The target was a DUF1330 domain-containing protein from Hyphomicrobiales.

Target sequence: MPAYVVIEVEVTEPAAYEEYRSQVPATIQKHGGKPLARGFTERLEGDTPFDRMSVIEFPDAETARTWFGSDEVRILNAMRQKSARSSAKLIVPS

Starting antibody Fv, with heavy (HC) and light (LC) chains each numbered sequentially: VH: QVQLQQPGTELVKPGASVKLSCKASGYTFTNYAMHWVKQRPGQGLEWIGHILPKFDFANYNEKFKRMATLTVDKSSSTAYMQLSSLTSEDSAVYYCARAHEYQEYIMAYWGQGTSVTVSS VL: EIQMTQTTSSLSASLGDRVTISCRASQDVFKFLNWYQQKPDGTVKLLIYYANRLQSGVPSRFSGSGSGTDYSLTISNLEQEDIATYFCQQDDLDPLTFGGGTKLEIK

Modelled complex:
């Protein structure tokens, strides 16, 4: 049953964000993830600061959690948190 | 209507620098990245880099990092690329291209290109 | 860096033909694959993004397909204005890279 990681950002420090963005795709591939969508978002409603979103598919929720919690990705997540306002959420379909 | 205006030609001597302009109109300049692309005669396209005008931040293809500098002038809605220490290998057409509204890395609207000739 | 290969550098076809131009990536690019048209005068236009999405204002006779490493651009009912060189480009990883181009001529 595939699971989805949704990451939303508003970039605040572009040089550091680029360092994160350039490295994270390889880690997704290593863990069998697939980037489904990414881009600028159109605000349909709400008042969050995020203007960019990524959706990543994993084979299952356990794989997504292992990817997100891996040593390499934890370093990259810290770069993202320092360079952007950001959230990351996991969707586990029934 | 998105328009990107580039001068048609530039003649430059070897070892010199040139600053190419790309004047944007028809959209909010600071909302979209501007890409730069090189095409040598009879050859394919090479991505040089892009600049985020909102942040005045440029990201480069490593191949071009030592010779290309991307800047913007927000007040005139103009992007610039300075090329330094030019050789004959740098004779090419140079395009600017604005990012797509849905994704930064898609080059949706292109200028006509500037033909740079490096000759003694 | 991801290498993009268009093995056919030149192609001739007749008006009204259906033409397919191929593009291969050195690794999976997850449909982050765009197609551009460069007219003989140097004018460049985006045709297709995300492998199969038609850019606004592009005639519906253009279509894209593919996944993984193998992608194609199809032009149905070829018209005179379709004389151009066609480039694929991946936007999965930096640096952004282009295929070598396929020049389409009408005989």
């Amino acid at each position: 049953m595939p699971a989805y990681v949704v990451i939303e950002v508003e970039v605040t420090e572009p040089a550091a964000y680029e360092e994160y963005r350039s490295q994270v795709p390889a880690t997704i591939q290593k863990h069998g993830g697939k980037p489904l969508a990414r881009g600028f978002t159109e605000r349909l409603e709400g008042d969050t600061p995020f203007d960019r979103m990524s959706v990543i598919e994993f084979p299952d929720a356990e794989t997504a959690r292992t990817w997100f919690g891996s040593d390499e990705v934890r370093i990259l997540n810290a770069m993202r948190q320092k360079s952007a306002r950001s959230s990351a959420k996991l969707i586990v379909p029934s | 209507q998105v328009q990107l205006q580039q001068p048609g030609t530039e003649l430059v001597k070897p070892g010199a620098s040139v600053k190419l302009s790309c004047k944007a109109s028809g959209y909010t300049f600071t909302n979209y990245a501007m890409h730069w692309v090189k095409q040598r005669p009879g050859q394919g396209l090479e991505w040089i880099g892009h600049i985020l005008p909102k942040f005045d931040f440029a990201n480069y293809n490593e191949k071009f990092k030592r010779m290309a500098t991307l800047t913007v002038d927000k007040s005139s809605s103009t992007a610039y690329m300075q090329l330094s220490s030019l050789t004959s290998e740098d004779s090419a057409v140079y395009y600017c291209a604005r990012a797509h509204e849905y994704q930064e890395y898609i080059m949706a609207y292109w200028g006509q290109g500037t033909s740079v000739t490096v000759s003694s | 860096e991801i290498q993009m290969t268009q093995t056919t550098s030149s192609l001739s076809a007749s008006l009204g033909d259906r033409v397919t131009i191929s593009c291969r990536a050195s690794q999976d690019v997850f449909k982050f694959l765009n197609w551009y048209q460069q007219k003989p005068d140097g004018t460049v236009k985006l045709l297709i993004y995300y492998a199969n999405r038609l850019q606004s204002g592009v005639p519906s006779r253009f279509s894209g397909s593919g996944s993984g490493t193998d992608y194609s651009l199809t032009i149905s009912n070829l018209e005179q204005e379709d004389i151009a060189t066609y480039f694929c480009q991946q936007d999965d990883l930096d640096p952004l890279t282009f295929g070598g181009g396929t020049k389409l001529e009408i005989k």

All structures and effects on binding described here came from computation, and none was measured experimentally.

The first variant carried LC p.Phe30Lys in CDR-L1, where the original phenylalanine packed against target Gln29, Lys34 and Pro35. The mutation was predicted to be strongly deleterious, and the starting design remained the running best. No reliable pose was obtained, so the lysine could not be assigned contacts. A flexible, charged chain probably made a poor substitute for a ring lying against proline, and it would also have brought a positive charge close to target Lys34.

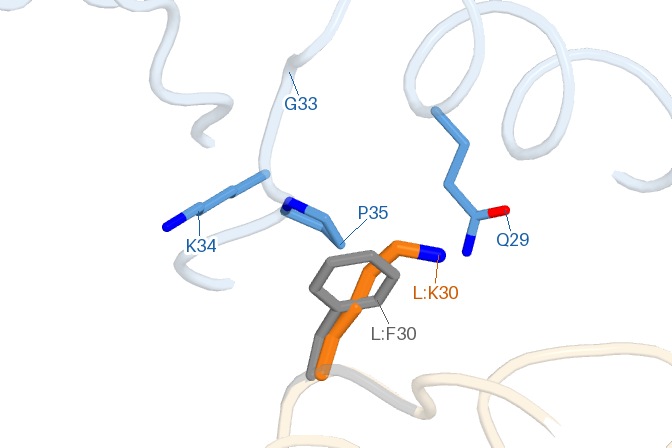
LC p.Phe30Lys laid onto the earlier design's pose near target Gln29, Lys34 and Pro35, with the old side chain in gray, the new one in orange and target residues in blue. In every panel, a dashed line is a polar contact in that particular model; some don't hold up in repeat predictions, and the text doesn't count them.

HC p.Glu101Arg reversed the charge of a CDR-H3 residue that only grazed target Phe40. This change was expected to enhance affinity, and the variant became the running best. The arginine still brushed Phe40 and also came into marginal contact with target Glu42. No salt bridge was modelled, so any benefit may have been a general electrostatic one, arising from a positive charge in place of a negative one near an acidic target residue.

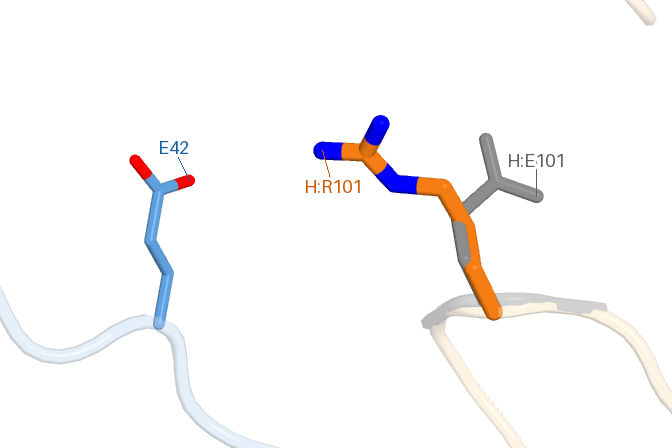
HC p.Glu101Arg, shown with target Glu42.

In CDR-L2, LC p.Arg53Asn replaced an arginine that had no consistent contact with the target. The predicted effect was neutral, and the mutation was not retained. The asparagine likewise made no lasting contact, although LC Phe30 lost its packing against target Gln29 in this model. Position 53 appeared to lie too far from the target for its length or charge to matter much.

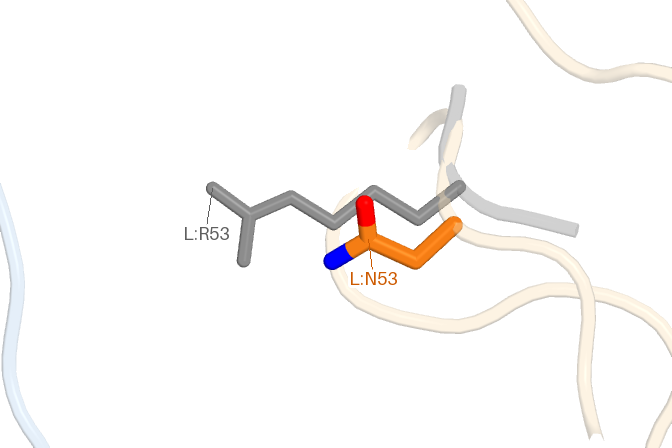
LC p.Arg53Asn, with no target residue near enough to be drawn.

LC p.Phe30Tyr added a hydroxyl group to the ring that lay against target Gln29, Lys34 and Pro35. Affinity was expected to stay about the same, so the running best kept its phenylalanine. The tyrosine packed against Gln29 and Pro35 but no longer against Lys34. Set beside the lysine variant, this suggested that an aromatic face was the useful feature at this position, and that a hydroxyl could be accommodated without adding anything.

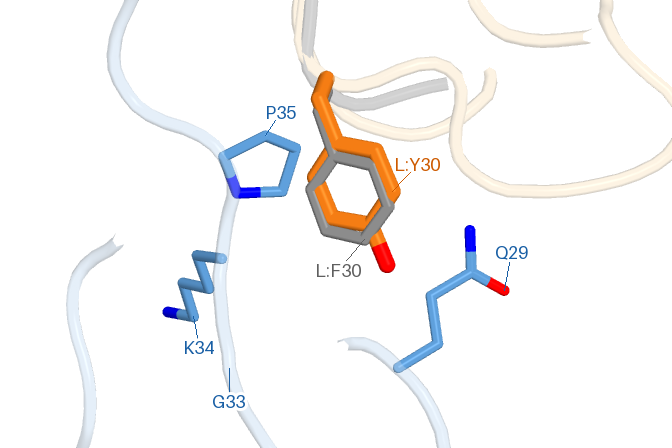
LC p.Phe30Tyr, shown with target Gln29, Lys34 and Pro35.

The next variant, HC p.Phe57Met, altered a CDR-H2 residue that rested on Pro14, Ala15 and Glu18 in a helical part of the target. It was predicted to diminish binding sharply and was discarded. The complex could not be modelled with confidence. Methionine is hydrophobic but narrow and flexible, and it may have been unable to cover the helix surface as a flat, rigid ring did.

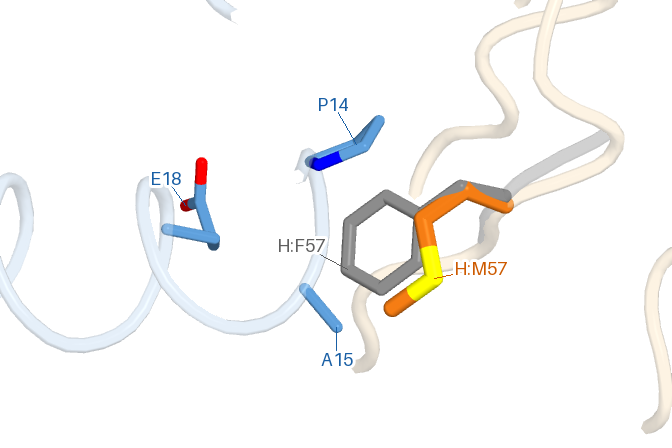
HC p.Phe57Met, shown with target Pro14, Ala15 and Glu18.

In the same loop, HC p.Phe55Tyr modified a ring that packed against target Val11 and Pro14. The prediction was a large reduction in affinity, which left the running best unchanged. Again there was no dependable pose from which to read a cause. One possibility was that the added hydroxyl crowded this nonpolar patch or was buried without a hydrogen-bonding partner. The exchange that had been tolerated at LC position 30 thus did not transfer to this site.

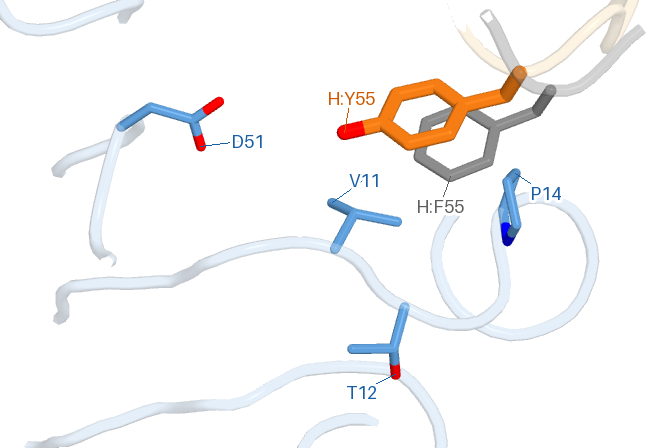
HC p.Phe55Tyr, shown with target Val11, Thr12, Pro14 and Asp51.

HC p.Leu52Ile, also in CDR-H2, exchanged a leucine at the very edge of target Pro14 for its β-branched isomer. It was predicted to be neutral and was not carried forward. The isoleucine had no persistent contact with the target, which implied that the leucine's light touch on Pro14 had contributed little.

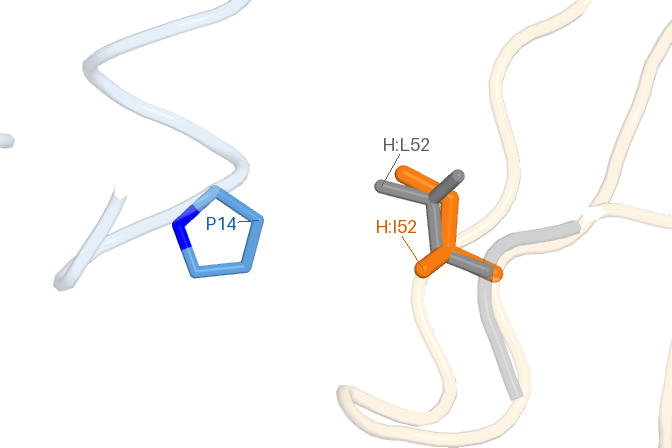
HC p.Leu52Ile, shown with target Pro14.

With HC p.Phe57Tyr, a hydroxyl was placed on the ring covering target Pro14, Ala15 and Glu18. No appreciable change in binding was predicted, and phenylalanine was retained. The tyrosine preserved the packing on Pro14 and Ala15, though not on Glu18. Since tyrosine was tolerated and methionine was not, ring shape seemed to matter more here than hydrophobicity alone.

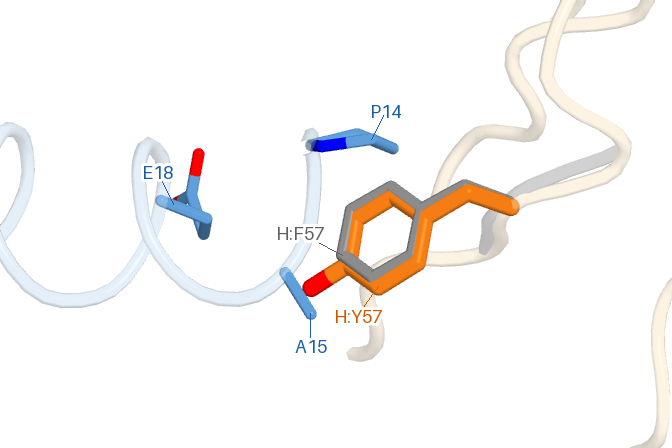
HC p.Phe57Tyr, shown with target Pro14, Ala15 and Glu18.

LC p.Phe32Gln introduced an amide in CDR-L1, in place of a ring that packed against Pro35 and Arg38 in the strand region of the target. The variant was expected to reduce affinity markedly and was set aside. Its placement on the target was too uncertain for contacts to be described. Aromatic rings pack well against both proline and the flat guanidinium group of arginine, and glutamine presumably could not supply an equivalent surface.

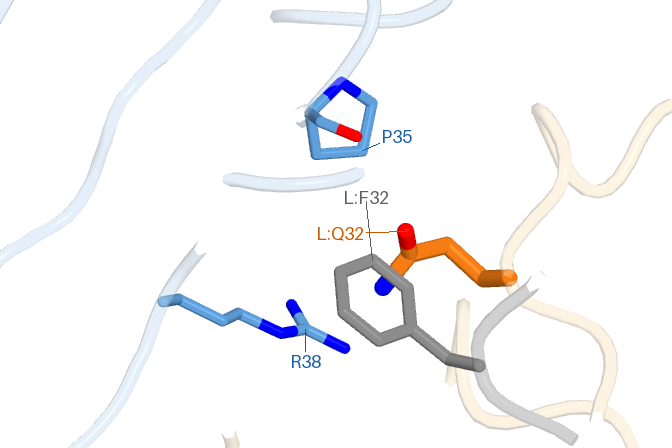
LC p.Phe32Gln, shown with target Pro35 and Arg38.

LC p.Phe32Glu then put a negative charge at the same site, again replacing the ring beside target Pro35 and Arg38. Binding was predicted to be greatly diminished, and the running best stood. No credible pose emerged. Although glutamate could in principle pair with Arg38, that residue already formed a salt bridge with LC Asp91 in the running best. Taken together, the two polar replacements suggested that the role of position 32 was packing, for which charge complementarity did not compensate.

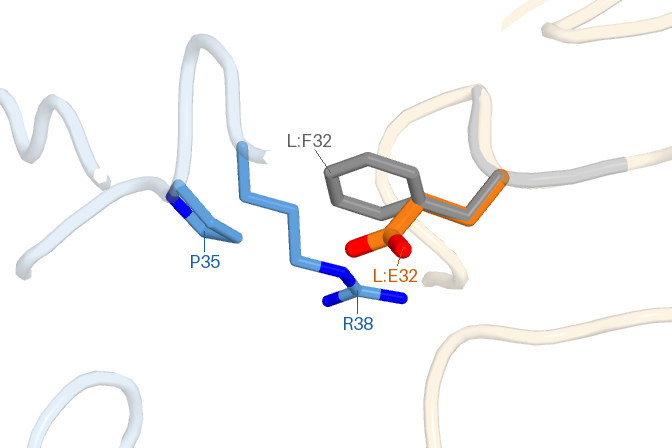
LC p.Phe32Glu laid onto the earlier design's pose, shown with target Pro35 and Arg38.

HC p.Glu104Gly removed a CDR-H3 side chain that packed against target Phe40 and formed a salt bridge with target Arg52. This variant was rejected, as its predicted effect was severely deleterious. The binder shifted on the target, leaving the glycine in only glancing contact with Pro14, Ala15 and Glu18, and the backbone hydrogen bond between HC Tyr102 and target Phe40 was lost. The glutamate therefore appeared to anchor the loop, although the extra flexibility of glycine may also have contributed.

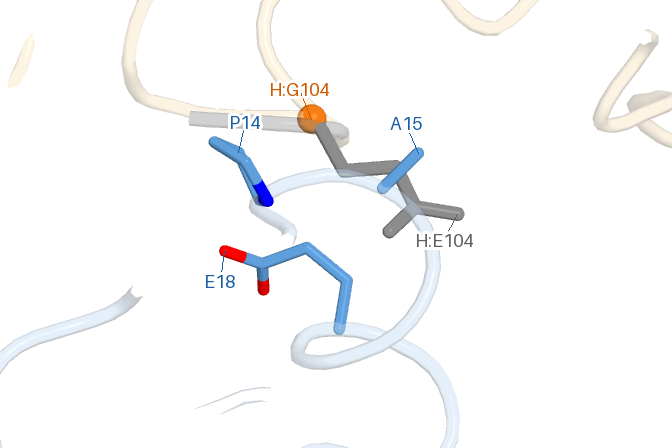
HC p.Glu104Gly, with the old binder laid onto the new pose, shown with target Pro14, Ala15 and Glu18.

In CDR-L3, LC p.Asp94Gln neutralized an aspartate that formed a salt bridge with target Arg21 but also sat close to the like charge of target Glu18. The mutation was predicted to boost binding and joined HC p.Glu101Arg in the running best. The glutamine made only faint contact with Glu18 and Arg21. Elsewhere, HC Tyr102 gained packing and a hydrogen bond with target Glu42, while HC Glu104 lost its packing on target Phe40. Relief of the repulsion from Glu18 plausibly outweighed the lost salt bridge, though the changes in CDR-H3 may have played a part.

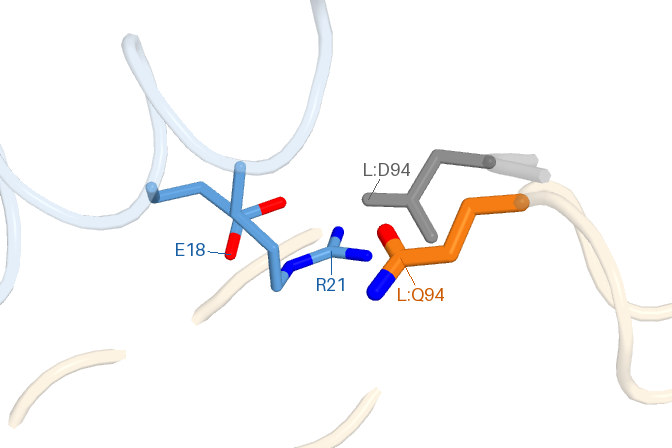
LC p.Asp94Gln, shown with target Glu18 and Arg21.

HC p.Tyr102Leu replaced the CDR-H3 tyrosine whose backbone was hydrogen-bonded to that of target Phe40, and whose side chain now packed against and hydrogen-bonded to target Glu42. Affinity was expected to be reduced, so the tyrosine stayed. Leucine kept the backbone bond but made neither contact with Glu42, and the return of HC Glu104 packing on Phe40 did not offset this. The side chain thus seemed to contribute, through its ring, its hydroxyl or both.

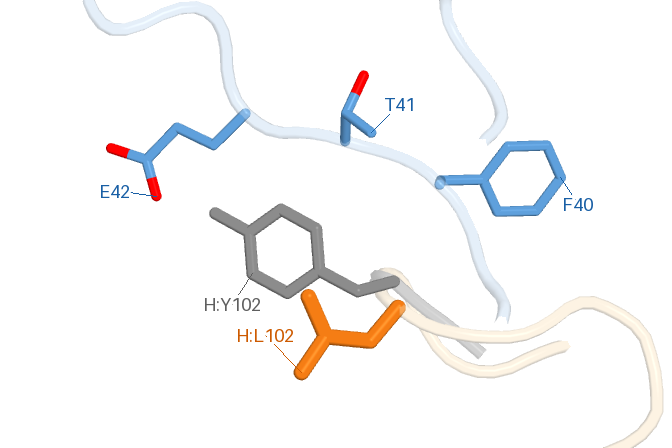
HC p.Tyr102Leu, shown with target Phe40, Thr41 and Glu42.

HC p.Tyr102Phe removed only the hydroxyl from the same residue, which engaged the target's Phe40 backbone and Glu42. The change was predicted to be neutral and was not adopted. Phenylalanine maintained the backbone bond and packed against target Thr41 and Glu42, without the hydrogen bond to the latter. Comparison with leucine pointed to the aromatic ring as the main contribution of this side chain.

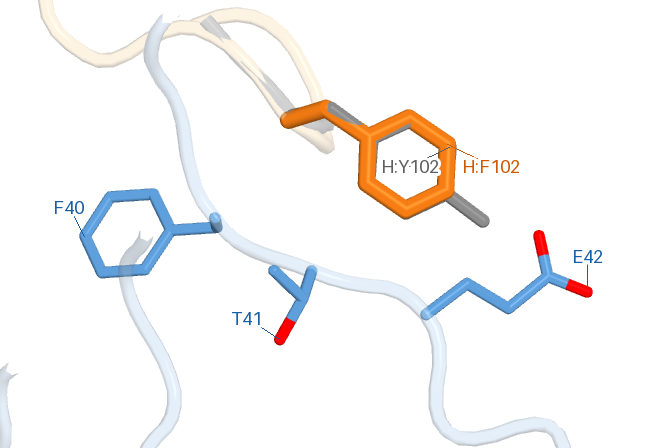
HC p.Tyr102Phe, shown with target Phe40, Thr41 and Glu42.

HC p.Arg101Pro altered the arginine introduced earlier, which in the running best only skimmed target Phe40. The predictions indicated a strongly deleterious effect, and arginine was kept. The variant had no trustworthy pose, and so slight a contact could hardly account for that. Proline restricts the backbone and lacks an amide hydrogen, so it may have distorted CDR-H3 just before residues 102 and 104, in addition to removing the positive charge.

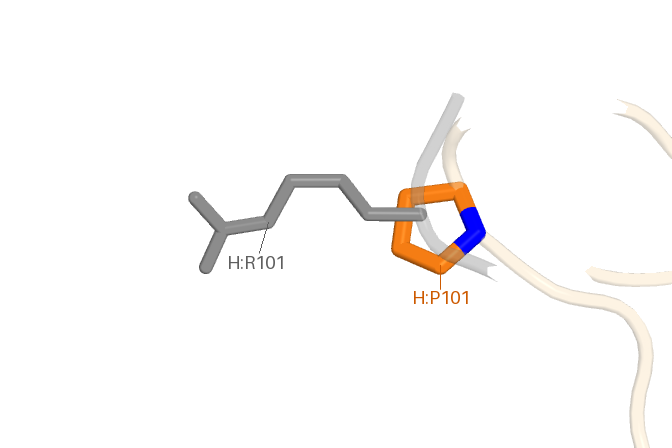
HC p.Arg101Pro, with no target residue close enough to be drawn.

LC p.Asp92Tyr enlarged a CDR-L3 residue that had made only marginal contact with target Pro35 and Arg38. It was predicted to be beneficial and was incorporated into the running best. The tyrosine packed against target Pro25 and Gln29 and hydrogen-bonded to Gln29, while its backbone formed a hydrogen bond with Arg38. HC Glu104 also regained its packing on target Phe40, whereas HC Tyr102 ceased to pack against Glu42. The likely explanation was that the longer aromatic side chain reached helical surface that the aspartate had left uncovered.

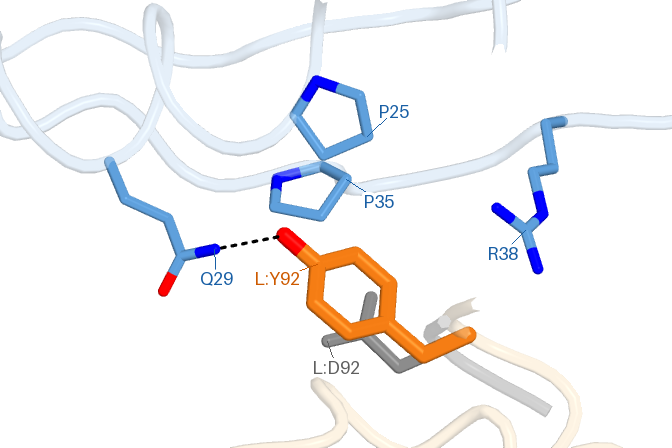
LC p.Asp92Tyr, shown with target Pro25, Gln29, Pro35 and Arg38.

HC p.Phe55Leu substituted an aliphatic side chain for the ring on target Val11 and Pro14. Expected affinity was essentially unchanged, and the running best was not replaced. The leucine packed against Pro14 alone. HC Tyr102 gained packing on target Phe40, Thr41 and Glu42, but HC Asn59 lost its hydrogen bond to target Glu18 and LC Tyr92 its packing on target Pro25. Together with the tyrosine result, this suggested that position 55 needed a nonpolar side chain no longer than phenylalanine, but not necessarily a ring.

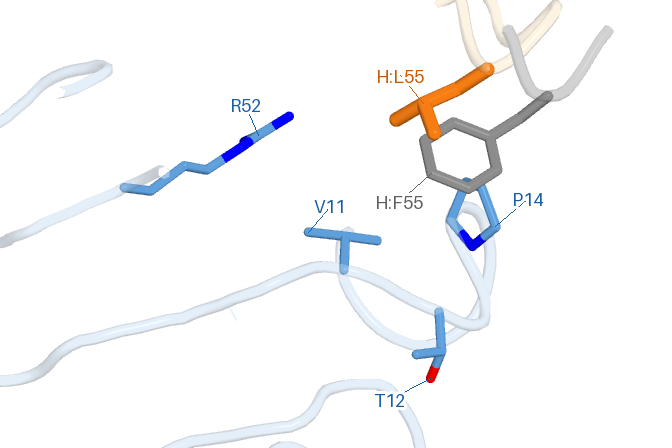
HC p.Phe55Leu, shown with target Val11, Thr12, Pro14 and Arg52.

The best design overall combined HC p.Glu101Arg, LC p.Asp94Gln and LC p.Asp92Tyr. It had a confidently modelled interface and was expected to have much higher affinity than the starting design.

Final sequence: VH: QVQLQQPGTELVKPGASVKLSCKASGYTFTNYAMHWVKQRPGQGLEWIGHILPKFDFANYNEKFKRMATLTVDKSSSTAYMQLSSLTSEDSAVYYCARAHRYQEYIMAYWGQGTSVTVSS VL: EIQMTQTTSSLSASLGDRVTISCRASQDVFKFLNWYQQKPDGTVKLLIYYANRLQSGVPSRFSGSGSGTDYSLTISNLEQEDIATYFCQQDYLQPLTFGGGTKLEIK

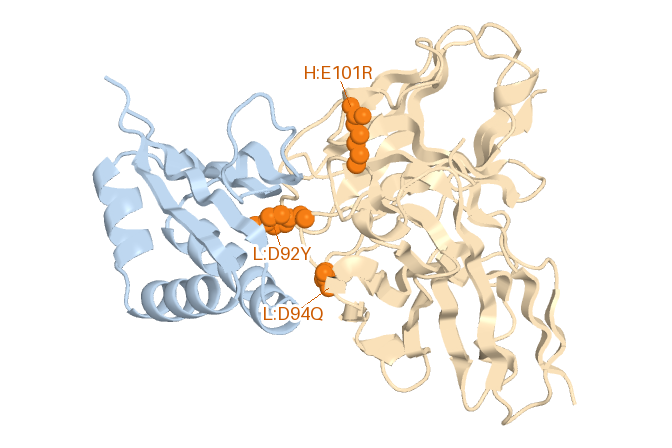
The final complex, with the target in pale blue, the binder in pale orange and the side chains that differ from the start as orange spheres.

Overall, the predictions favored a binder that laid aromatic rings over the target's prolines and their neighbours. These were LC Phe30 and Phe32 around target Pro35, LC Tyr92 against target Pro25 and Gln29, and HC Phe57 on target Pro14, Ala15 and Glu18. Phenylalanine and tyrosine served about equally at LC 30 and HC 57, as they did at HC 102 beside target Glu42. HC 55, against target Pro14, accepted phenylalanine or leucine.

The favored polar arrangement centred on HC Glu104, which in the final model formed salt bridges with target Arg21 and Arg52, while LC Asp91 paired with target Arg38. Near the target's acidic residues, positive or neutral side chains were preferred, with arginine at HC 101 and glutamine at LC 94, the latter ultimately hydrogen-bonding to Glu18. HC Asn59 and Tyr105 also bonded to target Glu18, and LC Tyr50, HC Gln103 and the HC Tyr102 backbone engaged the target backbone at Leu36, Arg38 and Phe40, respectively. Of these, only position 102 was varied.

The predictions disfavored flexible or charged replacements for the rings at LC 30, LC 32 and HC 57, leucine at HC 102, a hydroxyl on the ring at HC 55, and acidic residues at LC 94 and HC 101. Within CDR-H3, proline at position 101 and glycine at position 104 were both expected to reduce affinity severely.